# Editing an antibody against a bacterial peptidase domain

The target is a bacterial Peptidase S24/S26A/S26B/S26C domain-containing protein.

Target sequence: MNKFERLKSELAQNGTGKMKAFGSSMLPILKSGSTLTFVRAEGYQIGDIVFCKVKGRYIDAHKVIKMDAHKGYLIANNHGHENGWTRIVYGKVVLGEYQHQVIYRSEVTGAK

Starting antibody Fv, numbered sequentially along each chain: VH: QVQLVQSGAEVKKPGASVKVSCKASGYTFTSYFIHWVRQAPGQGLEWMGYIFPIIGKTKYHQNFKDRVTMTRDTSISTAYMELSRLRSDDTAVYYCARDNPRQGGNGGLDYWGQGTTVTVSS VL: DIVMSQSPSSLSASVGDRVTITCKSSQSLYFSFNKRNYLAWYQQKPGKSPKLLIYWASTRESGVPDRFSGSGSGTDFTLTISSLQPEDFATYYCQQLYSPYTFGQGTKLEIK

Predicted complex (target, then binder):
């Protein structure tokens, strides 16, 4: 079972799950090799970093940048590259850890 | 408007347990770690641990991990700290405090509860 | 534990004086990912809760007068009060938030 299928199953069964994420697409918000904790939610908001499926491909941790009642959520990385619209979102990142340090927490909107 | 209001003073005998509450208001409770810090009379501040309320994740200082339990009830925006097998040197003021992540991690404890005095004596 | 050593343990000063309090850690508090030193300074008056003054070693908390400044990096940190006011007589604590979060023993600042 690949890591995306494991996380999907953990979120479905337990409402929470963990996965180590790799890549530079969410720098500087998330670092490659970070451990991400996800929770399943009933809905998601602009700014959430989500685990989702866009055009049949898993996206481990990209941002919701727009919402639409029919199309769902527009997903993009932190560098402006859009993945596309999806209605298939499995969970959002609530905690990111790198080298035993917290580097990300959801819902911190006033820290800019 | 951010406020942390703690439960009232407690007097306990050695061997008992105490549970202190910390009710948060004026912000999104689940988004911020809550730390517990104590201060014995005339002494400095001692970090005990924290909880991340959205997932219930805790981290305890090694000196307390066998005796402390930190919990929360997100429906009433309240964190709890329970210390068991109390001794006379557990006499202290116990504070809850909010950890401001600052989008870069660990930006200090920006709001503190008023403190809860726990006295342990025979 | 990272040991935090404050000096001096106490000092006497007059209104208008410049005061320097130091804090040394047994290990570096610098996190290279976000380039921050995880060191905070607090003020505590008798019978009151601590008040955050400085975070990330040198960033002043909102509402803190600019006579308070923090400096240092790695293991050596300094809190400076450039011109003491009557309301500044208190006990000052440093705290590391790198791993697990320990305080210095405090510095009591008294009126001369």
């Amino acid at each position: 079972m690949n890591k995306f299928e494991r996380l999907k199953s953990e979120l479905a069964q337990n409402g929470t799950g963990k996965m180590k994420a790799f890549g530079s697409s969410m720098l500087p918000i998330l670092k490659s090799g970070s451990t991400l904790t996800f929770v399943r939610a009933e809905g998601y908001q602009i700014g959430d970093i989500v685990f989702c499926k866009v055009k049949g491909r898993y996206i481990d941790a990209h941002k919701v940048i727009k919402m639409d009642a029919h199309k769902g959520y527009l997903i993009a990385n932190n560098h402006g590259h859009e993945n596309g619209w999806t209605r298939i979102v499995y969970g959002k990142v609530v905690l990111g850890e790198y080298q035993h340090q917290v580097i990300y927490r959801s819902e911190v909107t006033g820290a800019k | 408007q951010v406020q942390l209001v703690q439960s009232g003073a407690e007097v306990k005998k050695p061997g008992a347990s105490v549970k202190v509450s910390c009710k948060a208001s004026g912000y999104t409770f689940t988004s911020y770690f809550i730390h517990w810090v104590r201060q014995a009379p005339g002494q400095g501040l001692e970090w005990m641990g924290y909880i991340f309320p959205i997932i219930g994740k805790t981290k305890y200082h090694q000196n307390f991990k066998d005796r402390v339990t930190m919990t929360r009830d997100t429906s009433i925006s309240t964190a709890y700290m329970e210390l068991s097998r109390l001794r006379s040197d557990d006499t202290a003021v116990y504070y809850c405090a909010r950890d401001n992540p600052r989008q870069g991690g660990n930006g200090g404890l920006d709001y503190w509860g008023q403190g809860t005095t726990v006295t342990v004596s025979s | 534990d990272i040991v935090m050593s404050q000096s001096p343990s106490s000092l006497s000063a007059s209104v208008g004086d410049r005061v320097t309090i130091t804090c040394k850690s047994s290990q570096s508090l610098y996190f290279s990912f976000n380039k921050r030193n995880y060191l905070a300074w607090y003020q505590q008056k008798p019978g009151k809760s601590p008040k955050l003054l400085i975070y990330w070693a040198s960033t002043r908390e909102s509402g803190v007068p600019d006579r308070f400044s923090g400096s240092g990096s790695g293991t050596d940190f300094t809190l400076t009060i450039s011109s003491l006011q009557p309301e500044d007589f208190a006990t000052y604590y440093c705290q590391q938030l790198y791993s697990p979060y320990t305080f210095g023993q405090g510095t009591k600042l008294e009126i001369k």

Every structure and binding effect here is a computer prediction, not a measurement.

Round 1. Two light-chain edits come together in CDR-L1: Phe31 to Ile and Tyr38 to Phe. Both original rings rest against target Gln101, and Phe31 also meets target Ile103. The pair is predicted to weaken binding. Neither replacement keeps a steady contact, and the antibody shifts, bringing heavy-chain Ser31 and Tyr32 onto target Val108. The original rings may help set the orientation. The starting design remains the incumbent, the best so far.

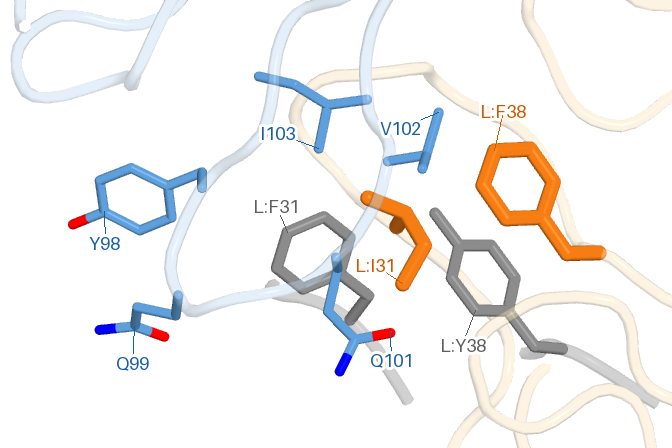
Light-chain Phe31 to Ile and Tyr38 to Phe, with old side chains gray, new ones orange, and target residues including Gln101 and Ile103 blue. Only one of the repeated predictions is pictured each time, with dashes for its possible hydrogen bonds; some don't hold up in repeat predictions, and the text doesn't count them.

Round 2. The edits are heavy-chain Phe33 to Tyr, in CDR-H1, and light-chain Phe31 to Tyr. The first phenylalanine lies against target Leu95, Val102 and Arg105, the second against target Gln101 and Ile103. Computed binding goes down sharply, and no reliable bound arrangement emerges. One or both sites may lack room for a hydroxyl.

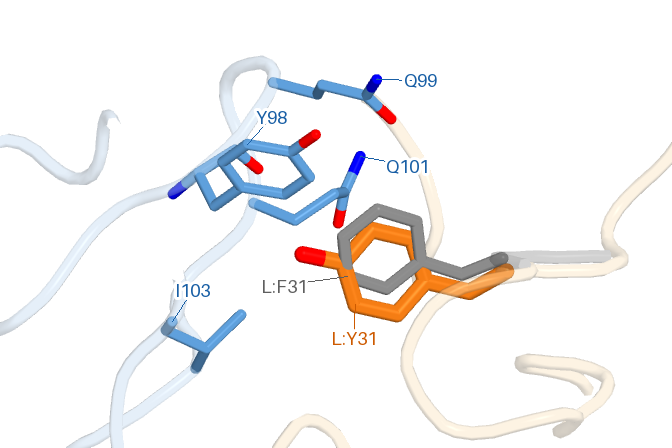
Light-chain Phe31 to Tyr, overlaid on the earlier design's pose near target Gln101 and Ile103.

Round 3. Heavy-chain Lys57 to His changes a CDR-H2 residue that forms a salt bridge with target Glu97. Predicted binding is greatly reduced, and the antibody can no longer be placed with confidence. Histidine is shorter and mostly uncharged at neutral pH, so it probably cannot maintain the charge pair.

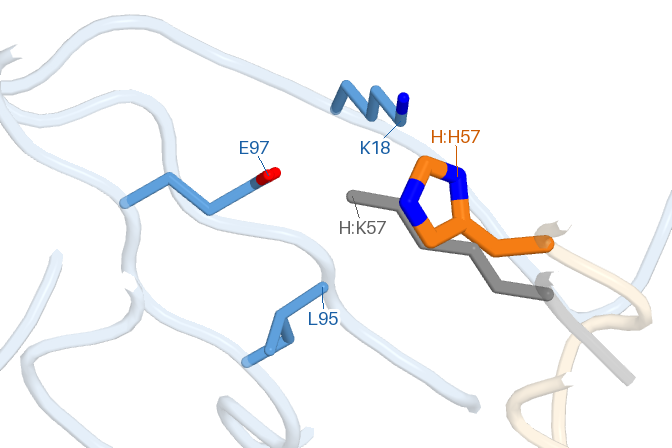
Heavy-chain Lys57 to His, with target Lys18, Leu95 and Glu97.

Round 4. Heavy-chain Arg102 to Lys, in CDR-H3, accompanies light-chain Tyr98 to Arg, in CDR-L3. The old arginine has no lasting target contact, while the tyrosine leans on target Gln101 and hydrogen-bonds to it through its own backbone. The pair comes out ahead in the prediction and joins the incumbent. Both new residues behave like their predecessors, and heavy-chain Pro101 loses contact with target Arg105. The contacts do not explain the gain, and neither edit can be credited alone.

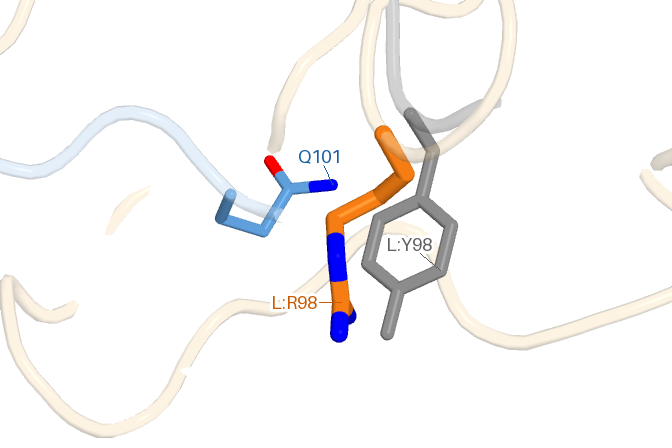
Light-chain Tyr98 to Arg beside target Gln101.

Round 5. The heavy chain takes Tyr32 to Gly in CDR-H1 and Gly104 to Pro in CDR-H3. Tyr32 only grazes target Arg105, and Gly104 skims target Val102, Ile103 and Tyr104. Predicted binding is essentially unchanged, so neither edit is kept. Gly32 has no steady partner, and Pro104 stays peripheral. Heavy-chain Asn100 and Gln103 gain hydrogen bonds to target Arg105 while heavy-chain Phe33 and Phe52 lose some packing, changes that may cancel out.

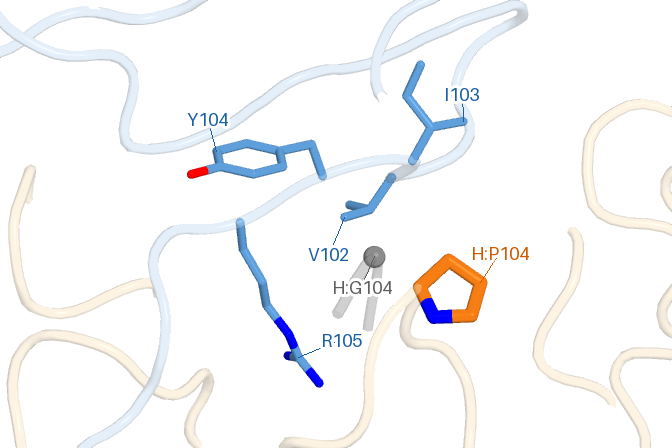
Heavy-chain Gly104 to Pro alongside target Val102 through Arg105.

Round 6. Heavy-chain Phe52 to Tyr adds a hydroxyl to a CDR-H2 ring that sits against target Val94, Leu95 and Arg105. The edit is expected to enhance affinity and is carried forward. Tyrosine preserves that packing and hydrogen-bonds to the backbone of target Val94. The likely benefit is a polar attachment gained without giving up the ring.

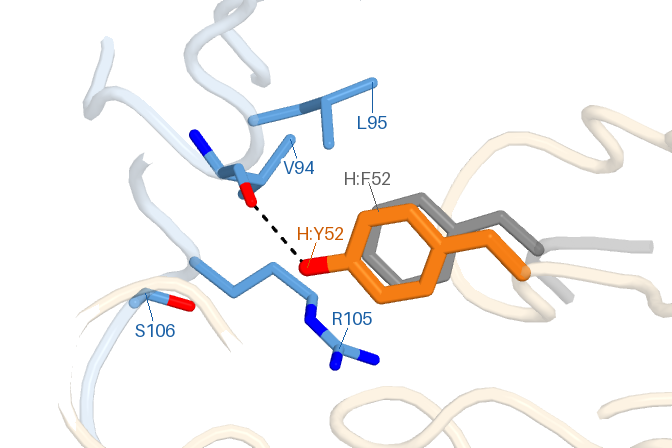
Heavy-chain Phe52 to Tyr among target Val94, Leu95 and Arg105.

Round 7. Heavy-chain Gly105 to Ser gives a side chain to a CDR-H3 position that only brushes target Arg105. Computed binding goes up, making this the incumbent. Serine hydrogen-bonds to the backbone of target Val102, and its own backbone bonds to target Arg105. Neighboring heavy-chain Gly104 pairs backbone to backbone with that arginine, though light-chain Arg98 loses its backbone bond to target Gln101. Replacing flexible glycine may steady the loop, which could matter more than any one bond.

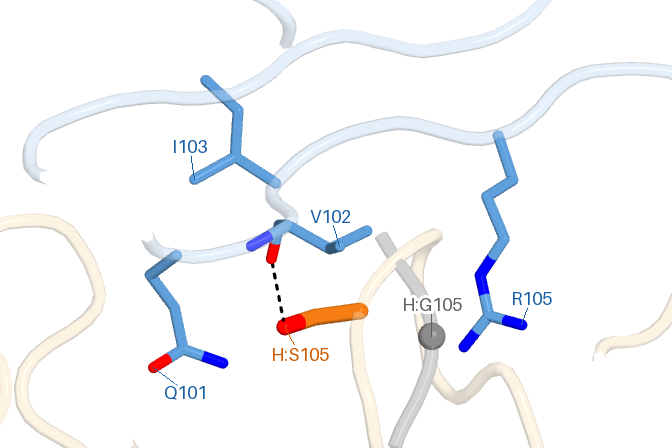
Heavy-chain Gly105 to Ser near target Val102 and Arg105.

Round 8. Light-chain Leu97 to Asp alters a CDR-L3 residue whose backbone hydrogen-bonds to target Gln101. The variant comes out behind in the prediction. Aspartate hardly reaches that glutamine, whose hydrogen bonds rearrange to involve heavy-chain Asn106 and the backbone of light-chain Arg98. Leucine's nonpolar side chain may support the loop shape that presents its backbone to the target.

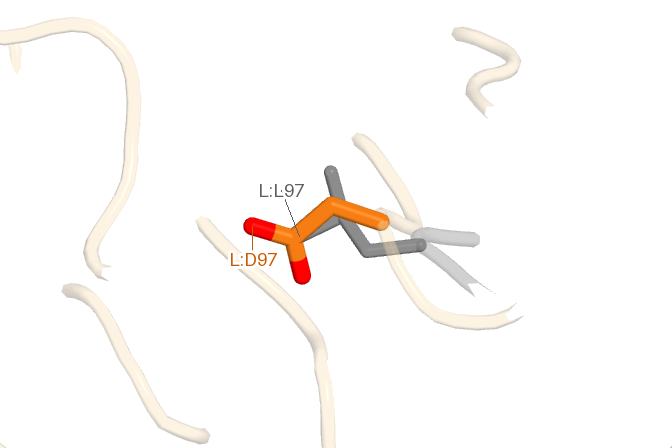
Light-chain Leu97 to Asp, with no target residue near enough to be drawn.

Round 9. Light-chain Phe31 to Thr replaces a ring that now contacts target Tyr98, Gln101 and Ile103. Predicted binding is reduced. Threonine retains only a glancing contact with target Gln101, light-chain Tyr38 comes away from that residue, and heavy-chain Ser105 loses its hydrogen bonds to the target. A small polar side chain seems unable to cover the surface that phenylalanine fits.

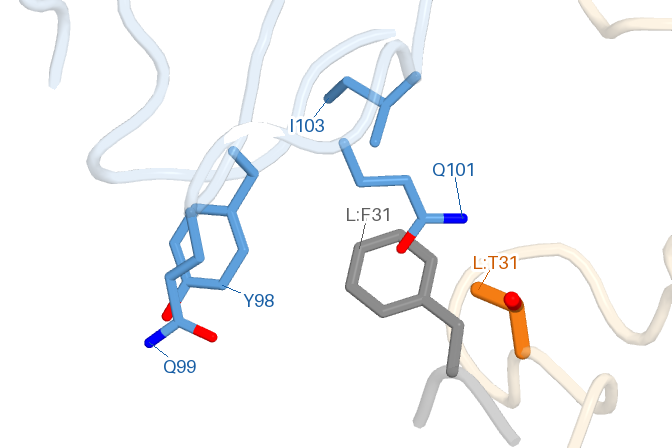
Light-chain Phe31 to Thr facing target Tyr98, Gln101 and Ile103.

Round 10. Also in CDR-L1, light-chain Phe33 to Leu changes a residue lying against target Lys31 and Ile103. This is expected to reduce affinity. Leucine still meets target Lys31 but trades target Ile103 for Tyr98, and heavy-chain Ser105 loses its backbone bond to target Arg105. The flat ring probably fits here better than a branched side chain, though both are hydrophobic.

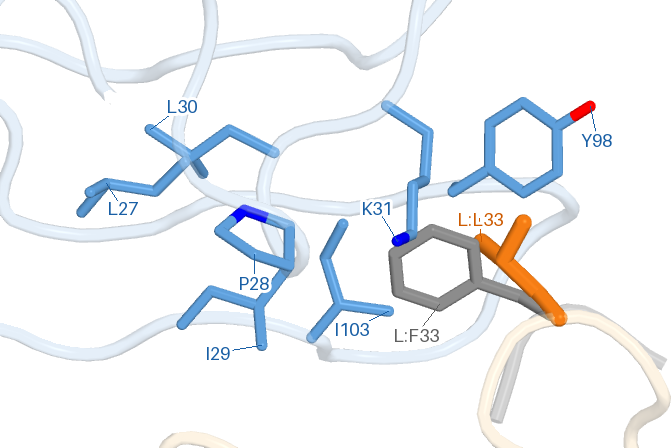
Light-chain Phe33 to Leu, with target Leu27 through Lys31, Tyr98 and Ile103.

Round 11. Heavy-chain Ser105 to Ala removes the hydroxyl from a residue that hydrogen-bonds with target Val102 and Arg105. Computed binding holds about level, and the incumbent keeps serine. Both bonds disappear, as does the backbone pairing of heavy-chain Gly104 with target Arg105. This suggests that round 7's gain owes more to having a small side chain in place of glycine than to those bonds.

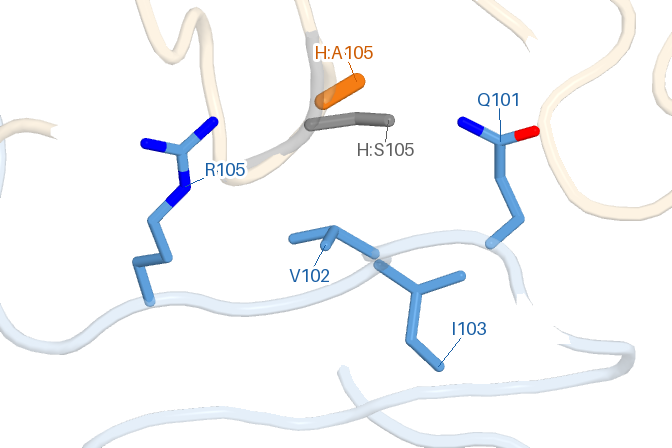
Heavy-chain Ser105 to Ala near target Val102 and Arg105.

Round 12. Heavy-chain Asn106 to Val swaps out a CDR-H3 amide that hydrogen-bonds to target Arg105. Predicted binding is improved, and valine enters the incumbent. It settles against target Val102, while light-chain Arg98 gives up a hydrogen bond to target Gln101. A compact nonpolar contact may be worth more here than polar bonds that must compete with water.

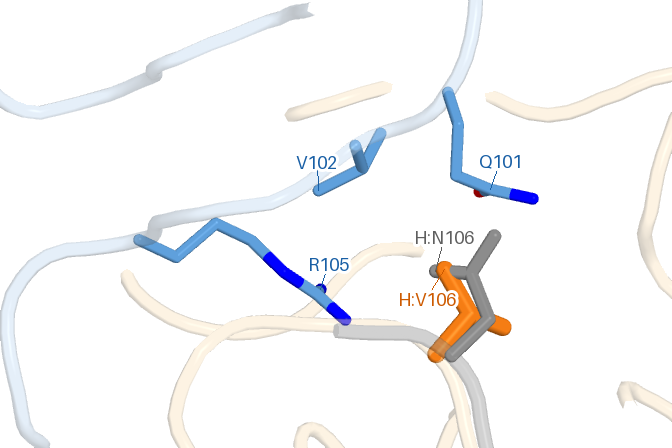
Heavy-chain Asn106 to Val beside target Gln101, Val102 and Arg105.

Round 13. Heavy-chain Tyr52 to Asn replaces the residue that bonds to the backbone of target Val94 and rests on target Val94, Leu95 and Arg105. The variant falls far behind in the prediction. Only a faint contact with target Leu95 survives at this position. Asparagine can form hydrogen bonds, but it apparently lacks the reach and broad surface of an aromatic residue.

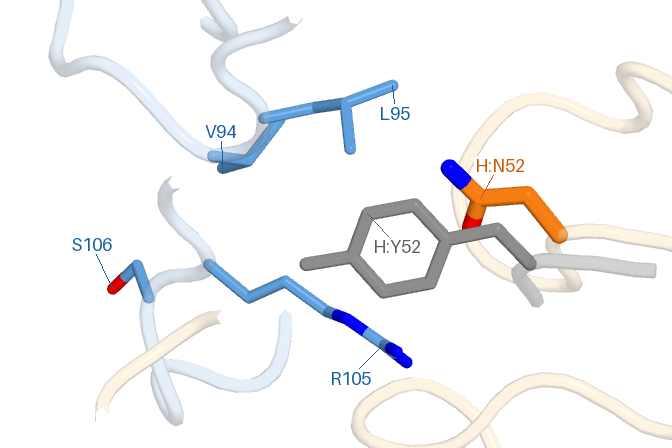
Heavy-chain Tyr52 to Asn among target Val94, Leu95 and Arg105.

Round 14. Heavy-chain Asp99 to Glu lengthens the CDR-H3 acid that forms a salt bridge with target Arg105. Computed binding goes down. The bridge persists and the light chain picks up contacts, but heavy-chain Ser105 loses its bond to target Val102. Given round 11, that loss is a weak explanation; the extra carbon may instead strain the local fit.

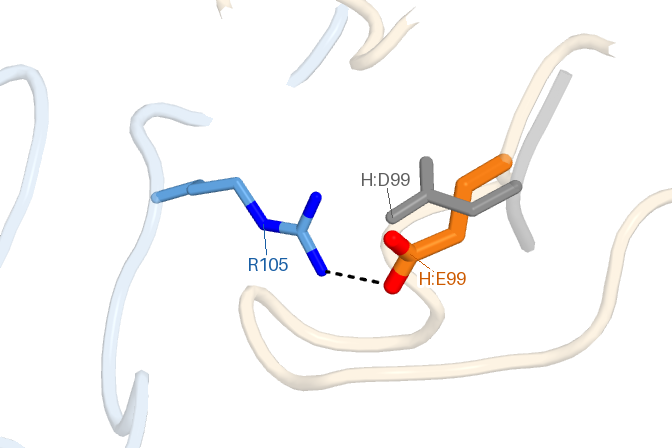
Heavy-chain Asp99 to Glu opposite target Arg105.

Round 15. Heavy-chain Val106 to Tyr is combined with light-chain Phe31 to Tyr. The valine touches target Val102, and the phenylalanine spans target Tyr98, Gln101 and Ile103. Together they are predicted to weaken binding greatly. The new rings retain those contacts except target Tyr98, while heavy-chain Pro101 leaves target Arg105 and heavy-chain Ser105 loses its bond to target Val102. Crowding is plausible at either site. The light-chain edit also features in round 2, which makes it suspect, but it is never tested alone.

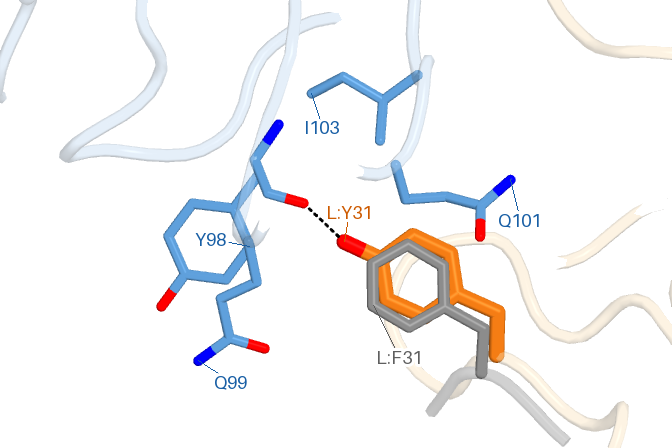
Light-chain Phe31 to Tyr facing target Tyr98, Gln101 and Ile103.

Round 16. Light-chain Phe31 to Trp enlarges the ring that contacts target Tyr98, Gln101 and Ile103. The edit is expected to reduce affinity. Tryptophan reaches the same residues and other light-chain contacts appear, yet heavy-chain Tyr52 no longer rests on target Val94. The added bulk may nudge the antibody enough to disturb the heavy chain's fit.

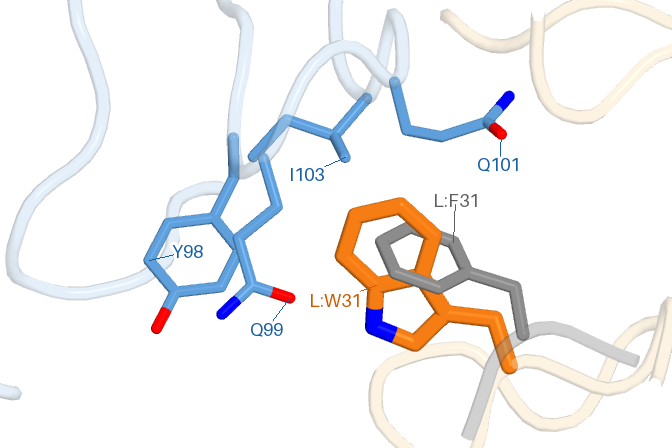
Light-chain Phe31 to Trp beside target Tyr98, Gln101 and Ile103.

Round 17. Heavy-chain Lys59 to Asn removes a CDR-H2 charge that lies just within reach of target His100. Predicted binding is about the same, and the incumbent stands. Asparagine makes no consistent target contact, so this edge position probably contributes little with either residue.

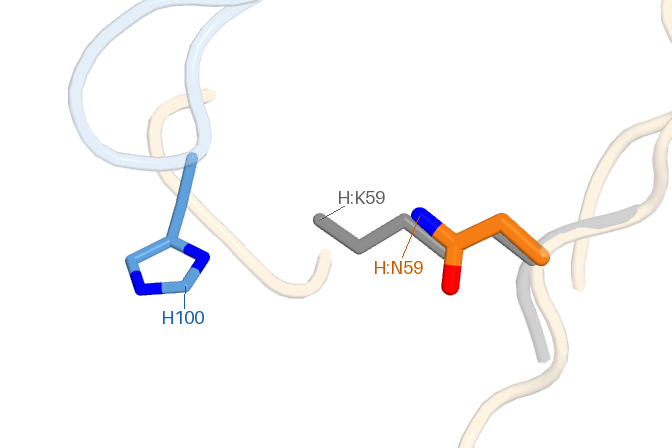
Heavy-chain Lys59 to Asn near target His100.

The best design is the incumbent from round 12. It carries heavy-chain Phe52 to Tyr, Arg102 to Lys, Gly105 to Ser and Asn106 to Val, plus light-chain Tyr98 to Arg. It comes out far ahead of the start in the prediction, with a confidently modelled interface.

Final sequence: VH: QVQLVQSGAEVKKPGASVKVSCKASGYTFTSYFIHWVRQAPGQGLEWMGYIYPIIGKTKYHQNFKDRVTMTRDTSISTAYMELSRLRSDDTAVYYCARDNPKQGSVGGLDYWGQGTTVTVSS VL: DIVMSQSPSSLSASVGDRVTITCKSSQSLYFSFNKRNYLAWYQQKPGKSPKLLIYWASTRESGVPDRFSGSGSGTDFTLTISSLQPEDFATYYCQQLRSPYTFGQGTKLEIK

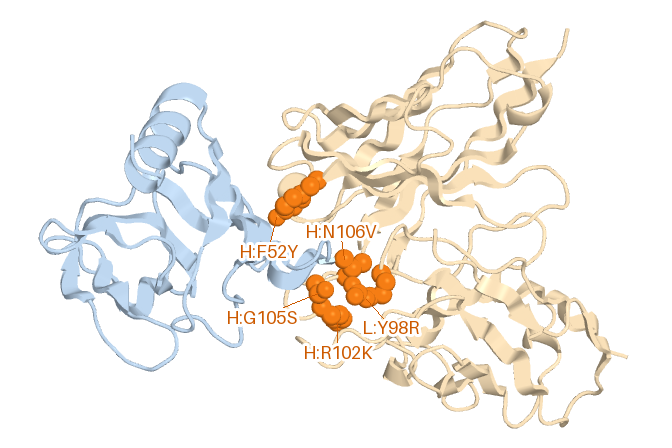
The final complex, with the target pale blue, the antibody pale orange, and side chains that differ from the start as orange spheres.

The predictions favor a binder that covers the target's stretch from Val94 to Arg105 with closely fitted rings and complementary charges. Heavy-chain Lys57 pairs with target Glu97, and heavy-chain Asp99 with target Arg105. Heavy-chain position 52 does best with tyrosine, which combines packing with a bond to the backbone of target Val94. Phenylalanine is preferred at light-chain positions 31 and 33, around target Ile103. Heavy-chain Phe33 and light-chain Tyr38 supply further aromatic contacts, though neither is edited alone.

In heavy-chain CDR-H3, the predictions favor serine or alanine over glycine at 105, and a compact hydrophobic valine at 106, facing target Val102. They argue against histidine at heavy-chain 57, a longer acid at heavy-chain 99, aspartate in place of light-chain Leu97, and removing the rings at heavy-chain 52 or light-chain 33. At light-chain 31, where both a smaller and a larger side chain lower computed binding, they favor leaving phenylalanine in place.